Biochemist: What are the two sequences?

Structural biologist: The target is a DUF503 domain-containing protein from Peptococcus: MTLFYLELQGTLPMAESLKEKRMPLESLKASLKRHYNVSVLEVGDRDKWQVALIGIAGLAGSDAQADRSMDDIINHADLNWPGDIRVQDRIFLL

The starting binder is a nanobody, numbered sequentially along its chain: QVQLQESGGGLVAAGGSLRLSCAASGNISSAKTVGWYRQAPGKERELVASITRGDITFYADSVKGRFTISRDNAKNTVYLAMASLKPEDTAVYYCAAVYRKPGASPYGNDGVETYWGQGTQVTVSS

The two are predicted to dock like this:
Amino acid sequence: MTLFYLELQGTLPMAESLKEKRMPLESLKASLKRHYNVSVLEVGDRDKWQVALIGIAGLAGSDAQADRSMDDIINHADLNWPGDIRVQDRIFLL
Amino acid sequence: QVQLQESGGGLVAAGGSLRLSCAASGNISSAKTVGWYRQAPGKERELVASITRGDITFYADSVKGRFTISRDNAKNTVYLAMASLKPEDTAVYYCAAVYRKPGASPYGNDGVETYWGQGTQVTVSS
């Protein structure tokens, strides 16, 4: 059993308000929770409209499964984020 | 390098419907997102609806349940179906598409470029 933590930075270079950030952010959080067995939270930069820090935590049966899950989550986020996705941190916690 | 052309705007009575089209000169299926924005005179631009490359959609609260965004990759076109139109929906509507810059890393900062259409006027009369 592996606990994993993934931290993503999502940029939004065209956002001109916090509302323009919250729409794609809430959509991405909902879709991640719907498709993966994860908890998702904005973990920093909440007052910035052109960047979001997104924390994602989950459980997997093994380190290898956790790696595959994190890869799938990163690809899902990249497909469904208006700007760029950058991996800030990628950790096994158990 | 990508050109976007909106069409389908016009004058419509309150409660009516319109469908806006955004035709792209480039491959729309490779855009990270395509969105509809609107701007009324004297107001700031606002995001109305967006569709991602992964087919996730999201909407402004003011249009939820009334507007539907969709994409037809074969026709290289994105649509905004607008129903139950209200006078406060009166604005110029713009299509915008976000692409990854050529040669940019998938995870690089500021590695995207946004293209805008010229806008189409929607006027909803009471």
């Amino acid at each position: 059993m592996t606990l994993f933590y993934l931290e993503l930075q999502g940029t939004l270079p065209m956002a001109e308000s916090l509302k323009e950030k919250r729409m794609p952010l809430e959509s991405l959080k909902a879709s991640l929770k719907r498709h993966y067995n994860v908890s998702v939270l904005e973990v920093g930069d909440r007052d910035k409209w052109q960047v979001a820090l997104i924390g994602i935590a989950g459980l997997a049966g093994s380190d290898a499964q956790a790696d595959r899950s994190m890869d799938d989550i990163i690809n899902h986020a990249d497909l469904n984020w208006p700007g760029d996705i950058r991996v800030q941190d990628r950790i096994f916690l158990l | 390098q990508v050109q976007l052309q909106e069409s389908g705007g016009g004058l419509v009575a309150a409660g009516g419907s319109l469908r806006l089209s955004c035709a792209a000169s480039g491959n729309i299926s490779s855009a990270k997102t395509v969105g509809w924005y609107r701007q009324a005179p004297g107001k700031e631009r606002e995001l109305v609806a967006s569709i991602t490359r992964g087919d996730i959609t999201f909407y402004a609260d003011s249009v939820k349940g009334r507007f539907t965004i969709s994409r037809d990759n074969a026709k290289n076109t994105v649509y905004l179906a607008m129903a139950s139109l209200k006078p406060e929906d009166t604005a110029v509507y713009y299509c915008a598409a976000v692409y990854r810059k050529p040669g940019a890393s998938p995870y690089g900062n500021d590695g995207v470029e946004t293209y805008w259409g010229q806008g189409t006027q929607v006027t909803v009369s009471s």

Biochemist: Where does it sit?

Structural biologist: Its CDR loops gather around the target's D78 to D84 stretch, while framework residues help cover target M14, E16, E20 and M23. All structures and binding outcomes here are computed, not measured.

Biochemist: What about Y59F with G111L? In CDR2, Y59 grazes target M23, and in CDR3 the G111 backbone hydrogen-bonds to target D84.

Structural biologist: That mutant ranks lower. F59 still grazes M23, while leucine lies against target D84 and R86 without the hydrogen bond, a possible cost.

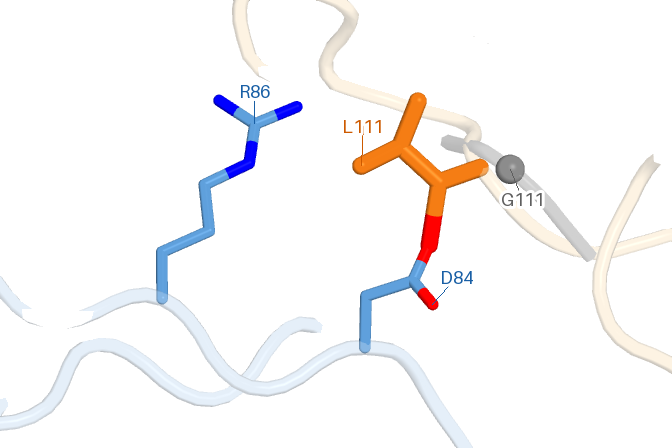
G111L beside target D84 and R86, with the old residue gray, the new one orange and the target blue. Here and below, any dashes link polar atoms that lie close in one sampled model; the discussion ignores those that don't recur across predictions.

Biochemist: And G111R alone, at that same backbone bond?

Structural biologist: It ranks far lower. Arginine pairs with target D84 but approaches the like-charged R86, and CDR2 loses hydrogen bonds to target L79 and N80. Both replacements suggest that glycine's backbone bond is worth more than added bulk.

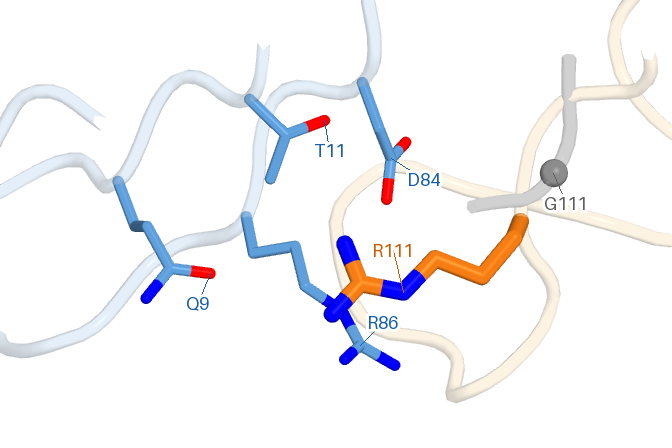
G111R with target D84 and R86.

Biochemist: How about A96T with V98P? These CDR3 residues meet target M14, A96 only faintly.

Structural biologist: The pair is expected to hurt badly, and no reliable binding position emerges. Proline might distort the base of the loop, though threonine could also be responsible.

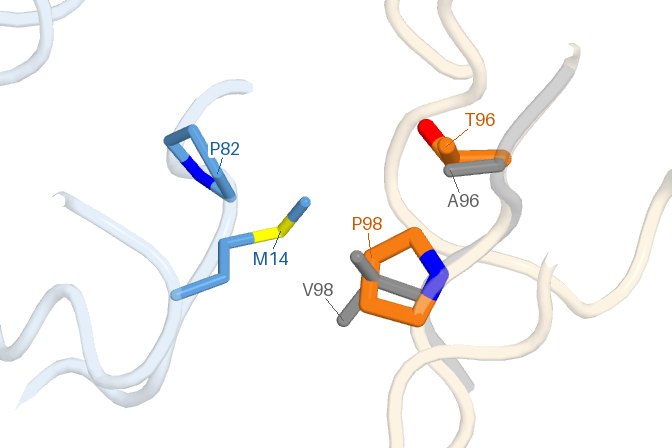
V98P and A96T, overlaid on the earlier pose, near target M14 and P82.

Biochemist: V98Y with D110I, then? V98 rests on target M14, and D110 of CDR3 brushes target D84.

Structural biologist: This ranks much worse, again with an uncertain pose. Tyrosine may be too large, but there are no dependable contacts to judge by.

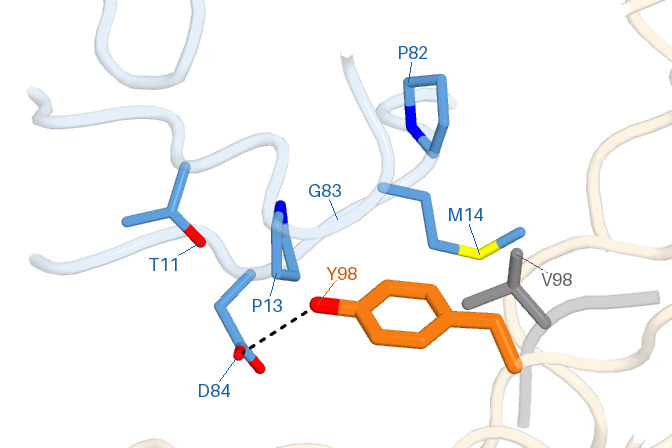
V98Y near target P13, M14 and P82.

Biochemist: What does G108S do, at a CDR3 position with no consistent target contact?

Structural biologist: The ranking is essentially unchanged. Serine just reaches target R86, and gains and losses elsewhere may cancel. The starting sequence remains the working design.

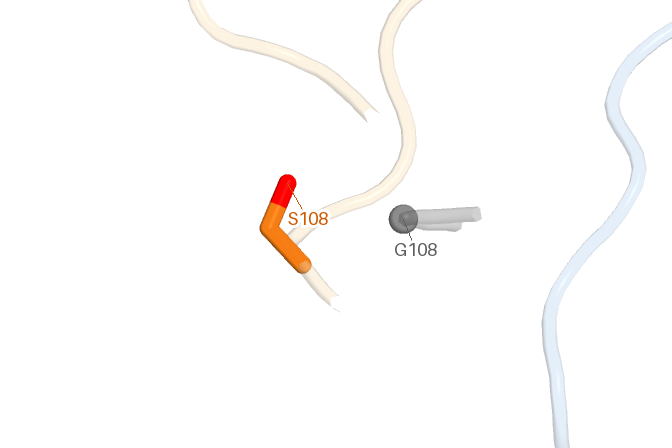
G108S, with the old binder overlaid on the new pose and no target residue close enough to draw.

Biochemist: And R53E? This CDR2 arginine lies against target L79, and their backbones share a hydrogen bond.

Structural biologist: It is predicted to bind more tightly and becomes the working design. Glutamate keeps both contacts, so they don't explain the gain. The loops may settle differently: binder R100 adds a hydrogen bond to the target's D78 backbone, and binder P106 meets target I74 and I85.

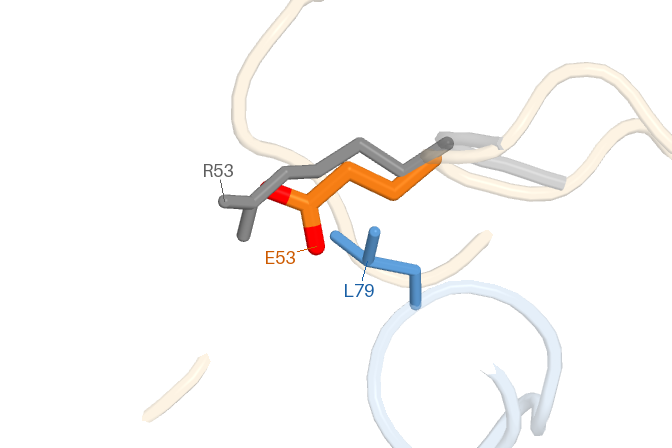
R53E beside target L79.

Biochemist: What about F58M with D110F? F58 in CDR2 covers target M23, P24, S27 and P82. D110 now forms a salt bridge with target R86 and sits against target D84.

Structural biologist: The modelled interface improves, and both are carried forward. Methionine keeps those contacts except P82, and F110 rests on R86. Removing an acid beside D84 may relieve repulsion, but neither replacement can be credited alone.

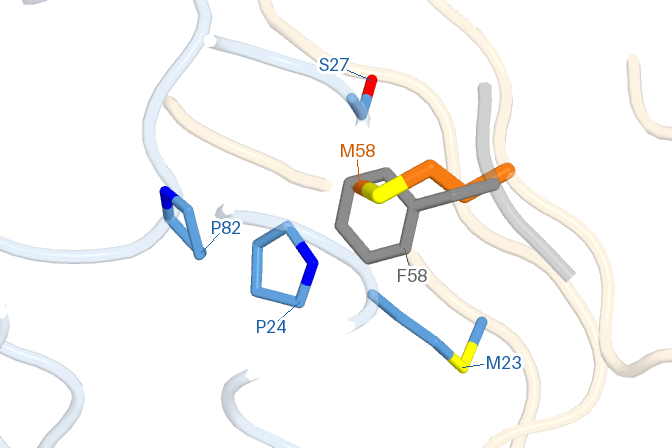
F58M with target M23, P24, S27 and P82.

Biochemist: T33A with S105T? T33 in CDR1 contacts target P82, and S105 in CDR3 skims target I85.

Structural biologist: This ranks higher, so both join the working design. Their contacts persist, and framework R45 regains a salt bridge with target E20. A small nonpolar alanine may suit the proline ring, though the cause is unclear.

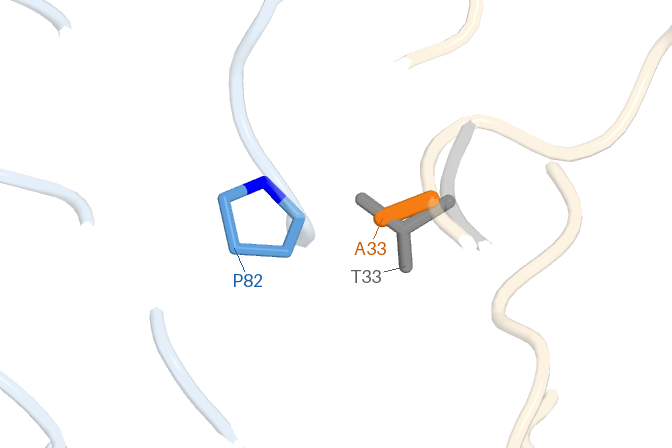
T33A against target P82.

Biochemist: How do T52S and F110W fare? T52 in CDR2 touches and hydrogen-bonds to target N80, while F110 leans on target R86.

Structural biologist: They rank about level with the working design, which stays. Serine preserves the hydrogen bond, and tryptophan extends to target D84 without evident benefit.

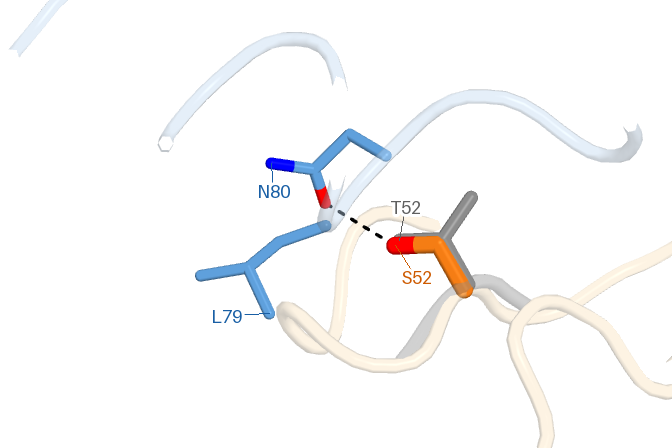
T52S near target L79 and N80.

Biochemist: And M58W with T105I? M58 spans target M23, P24 and S27, and T105 lightly touches target I85.

Structural biologist: Predicted binding is much weaker. Tryptophan trades S27 for target P82, I105 has no steady partner, and binder R100 loses its bond to the target's D78 backbone. The large ring may fit poorly against this helix.

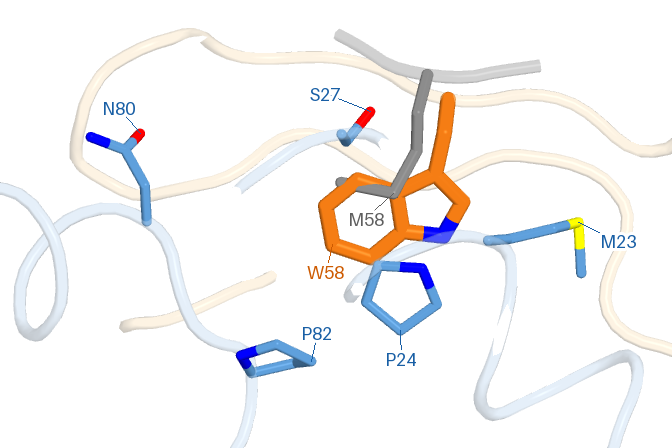
M58W among target M23, P24, S27 and P82.

Biochemist: K32G with T114W? K32 in CDR1 makes a salt bridge with target D78 and hydrogen-bonds to the backbones of target D78 and G83. T114 in CDR3 contacts target M14.

Structural biologist: The modelled interface deteriorates. Glycine gives up all those bonds, a plausible cause. Tryptophan still meets M14, but framework Y37 no longer does.

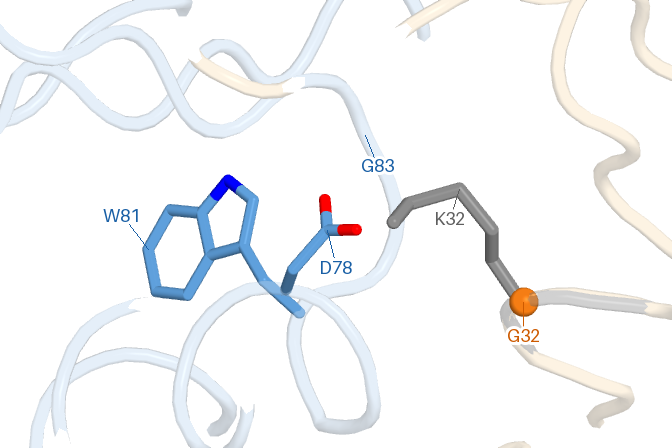
K32G near target D78, W81 and G83.

Biochemist: What if T52I alone replaces the hydroxyl that bonds to target N80?

Structural biologist: It ranks far worse. Isoleucine touches target N80, W81 and P82, but the hydrogen bond goes, as does binder E53's backbone bond to target L79. Since serine seems tolerated, a small hydroxyl-bearing side chain probably matters more than extra packing.

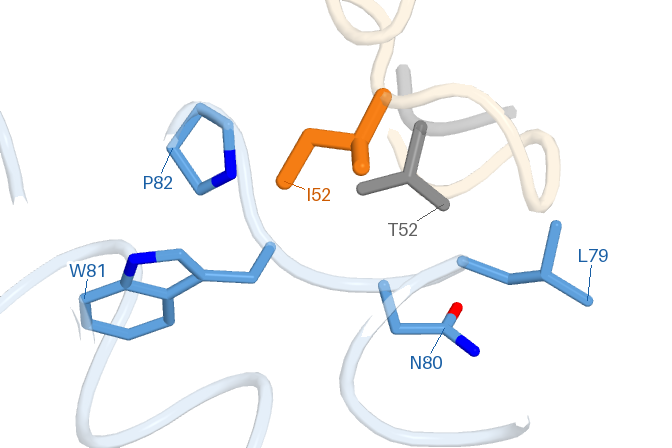
T52I with target L79, N80, W81 and P82.

Biochemist: E53L with V112R? E53 adjoins target L79, and V112 in CDR3 sits against target P13 and G83.

Structural biologist: They are expected to hurt considerably. Both positions keep their contacts, although binder R100 loses its backbone bond to target D78. Arginine may be awkward in valine's nonpolar spot, but the contacts don't settle it.

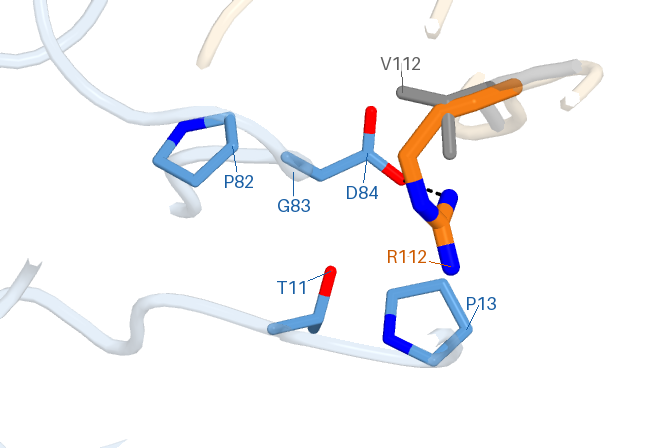
V112R near target P13, G83 and D84.

Biochemist: What about G54A with M58D? G54 in CDR2 bonds backbone to backbone with target L79, and M58 covers target M23, P24 and S27.

Structural biologist: The mutant is predicted to bind more weakly. Alanine keeps the bond and adds contact with L79. Aspartate hydrogen-bonds to S27 but leaves P24, and its charge probably suits this largely nonpolar patch poorly.

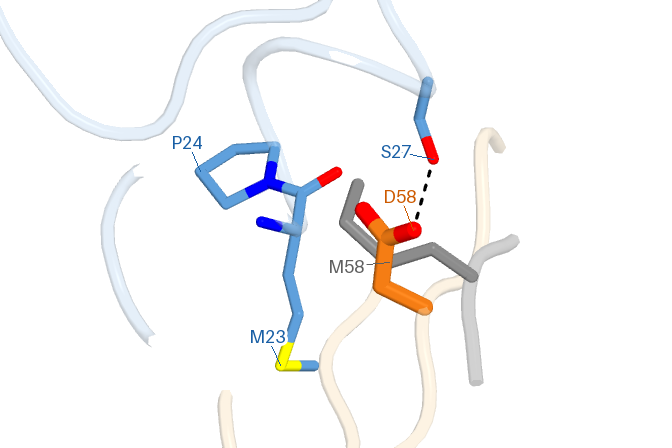
M58D with target M23, P24 and S27.

Biochemist: And T52L with E53K, where the present residues hydrogen-bond to target N80 and L79?

Structural biologist: That ranks much lower. Leucine touches target N80 and P82, and lysine touches L79, but both hydrogen bonds vanish. Isoleucine at 52 loses the same two, so the charge reversal need not be the cause.

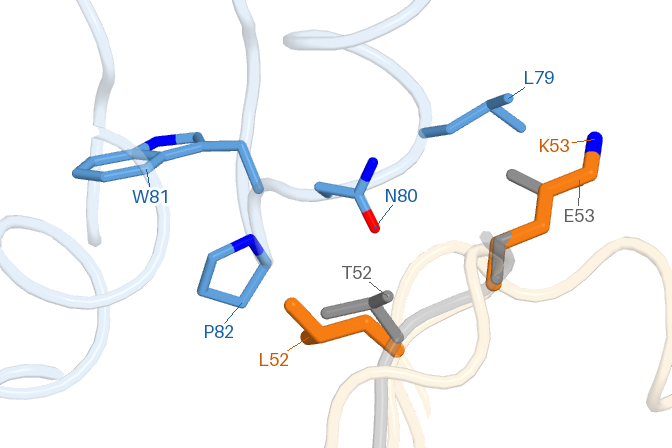
T52L and E53K near target L79, N80 and P82.

Biochemist: K32N with I56V? K32 holds target D78 and G83, and I56 in CDR2 lies against target N80.

Structural biologist: The pair ranks worse. Valine still reaches N80, and asparagine bonds to the G83 backbone but loses D78. As with glycine, the missing salt bridge is a likely contributor.

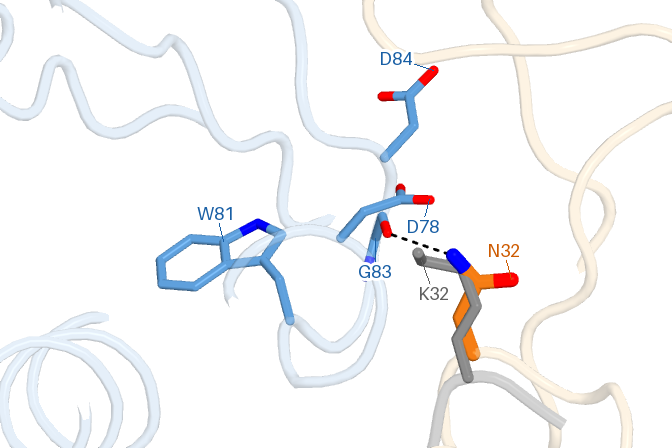
K32N near target D78 and G83.

Biochemist: Which design is best overall?

Structural biologist: The working design with T33A, R53E, F58M, S105T and D110F, which ranks far above the start and has a confidently predicted interface: QVQLQESGGGLVAAGGSLRLSCAASGNISSAKAVGWYRQAPGKERELVASITEGDITMYADSVKGRFTISRDNAKNTVYLAMASLKPEDTAVYYCAAVYRKPGATPYGNFGVETYWGQGTQVTVSS

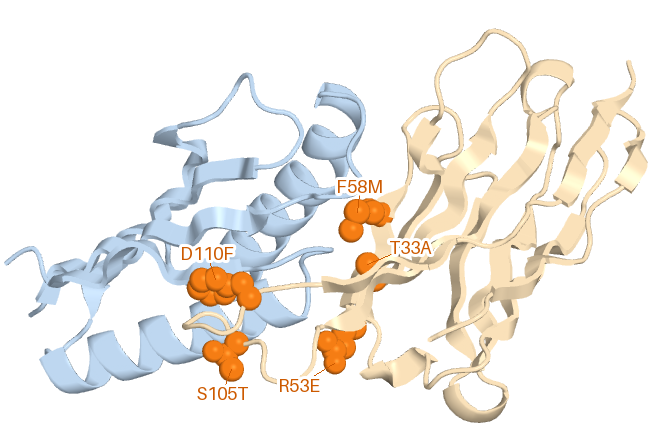
The final complex, with the target pale blue, the binder pale orange and the changed side chains as orange spheres.

Biochemist: So what does this target want?

Structural biologist: The predictions favor a hydrogen-bonded grip on its D78 to D84 stretch. Binder K32 and R100 supply positive charges for D78, a small hydroxyl at 52 serves N80, and the backbones of E53, G54 and G111 bond to L79 and D84. Around these, nonpolar contacts complete the site: binder A33 on target P82, M58 on the M23 helix, an aromatic at 110 on R86, V112 on P13, and Y37 and W116 on M14. Framework R45 pairs with target E16 and E20.

The predictions argue against arginine at 111 and large nonpolar side chains at 52. Less certainly, since they appear only in paired replacements, they disfavor losing K32, proline or tyrosine at 98, tryptophan or aspartate at 58, and arginine at 112.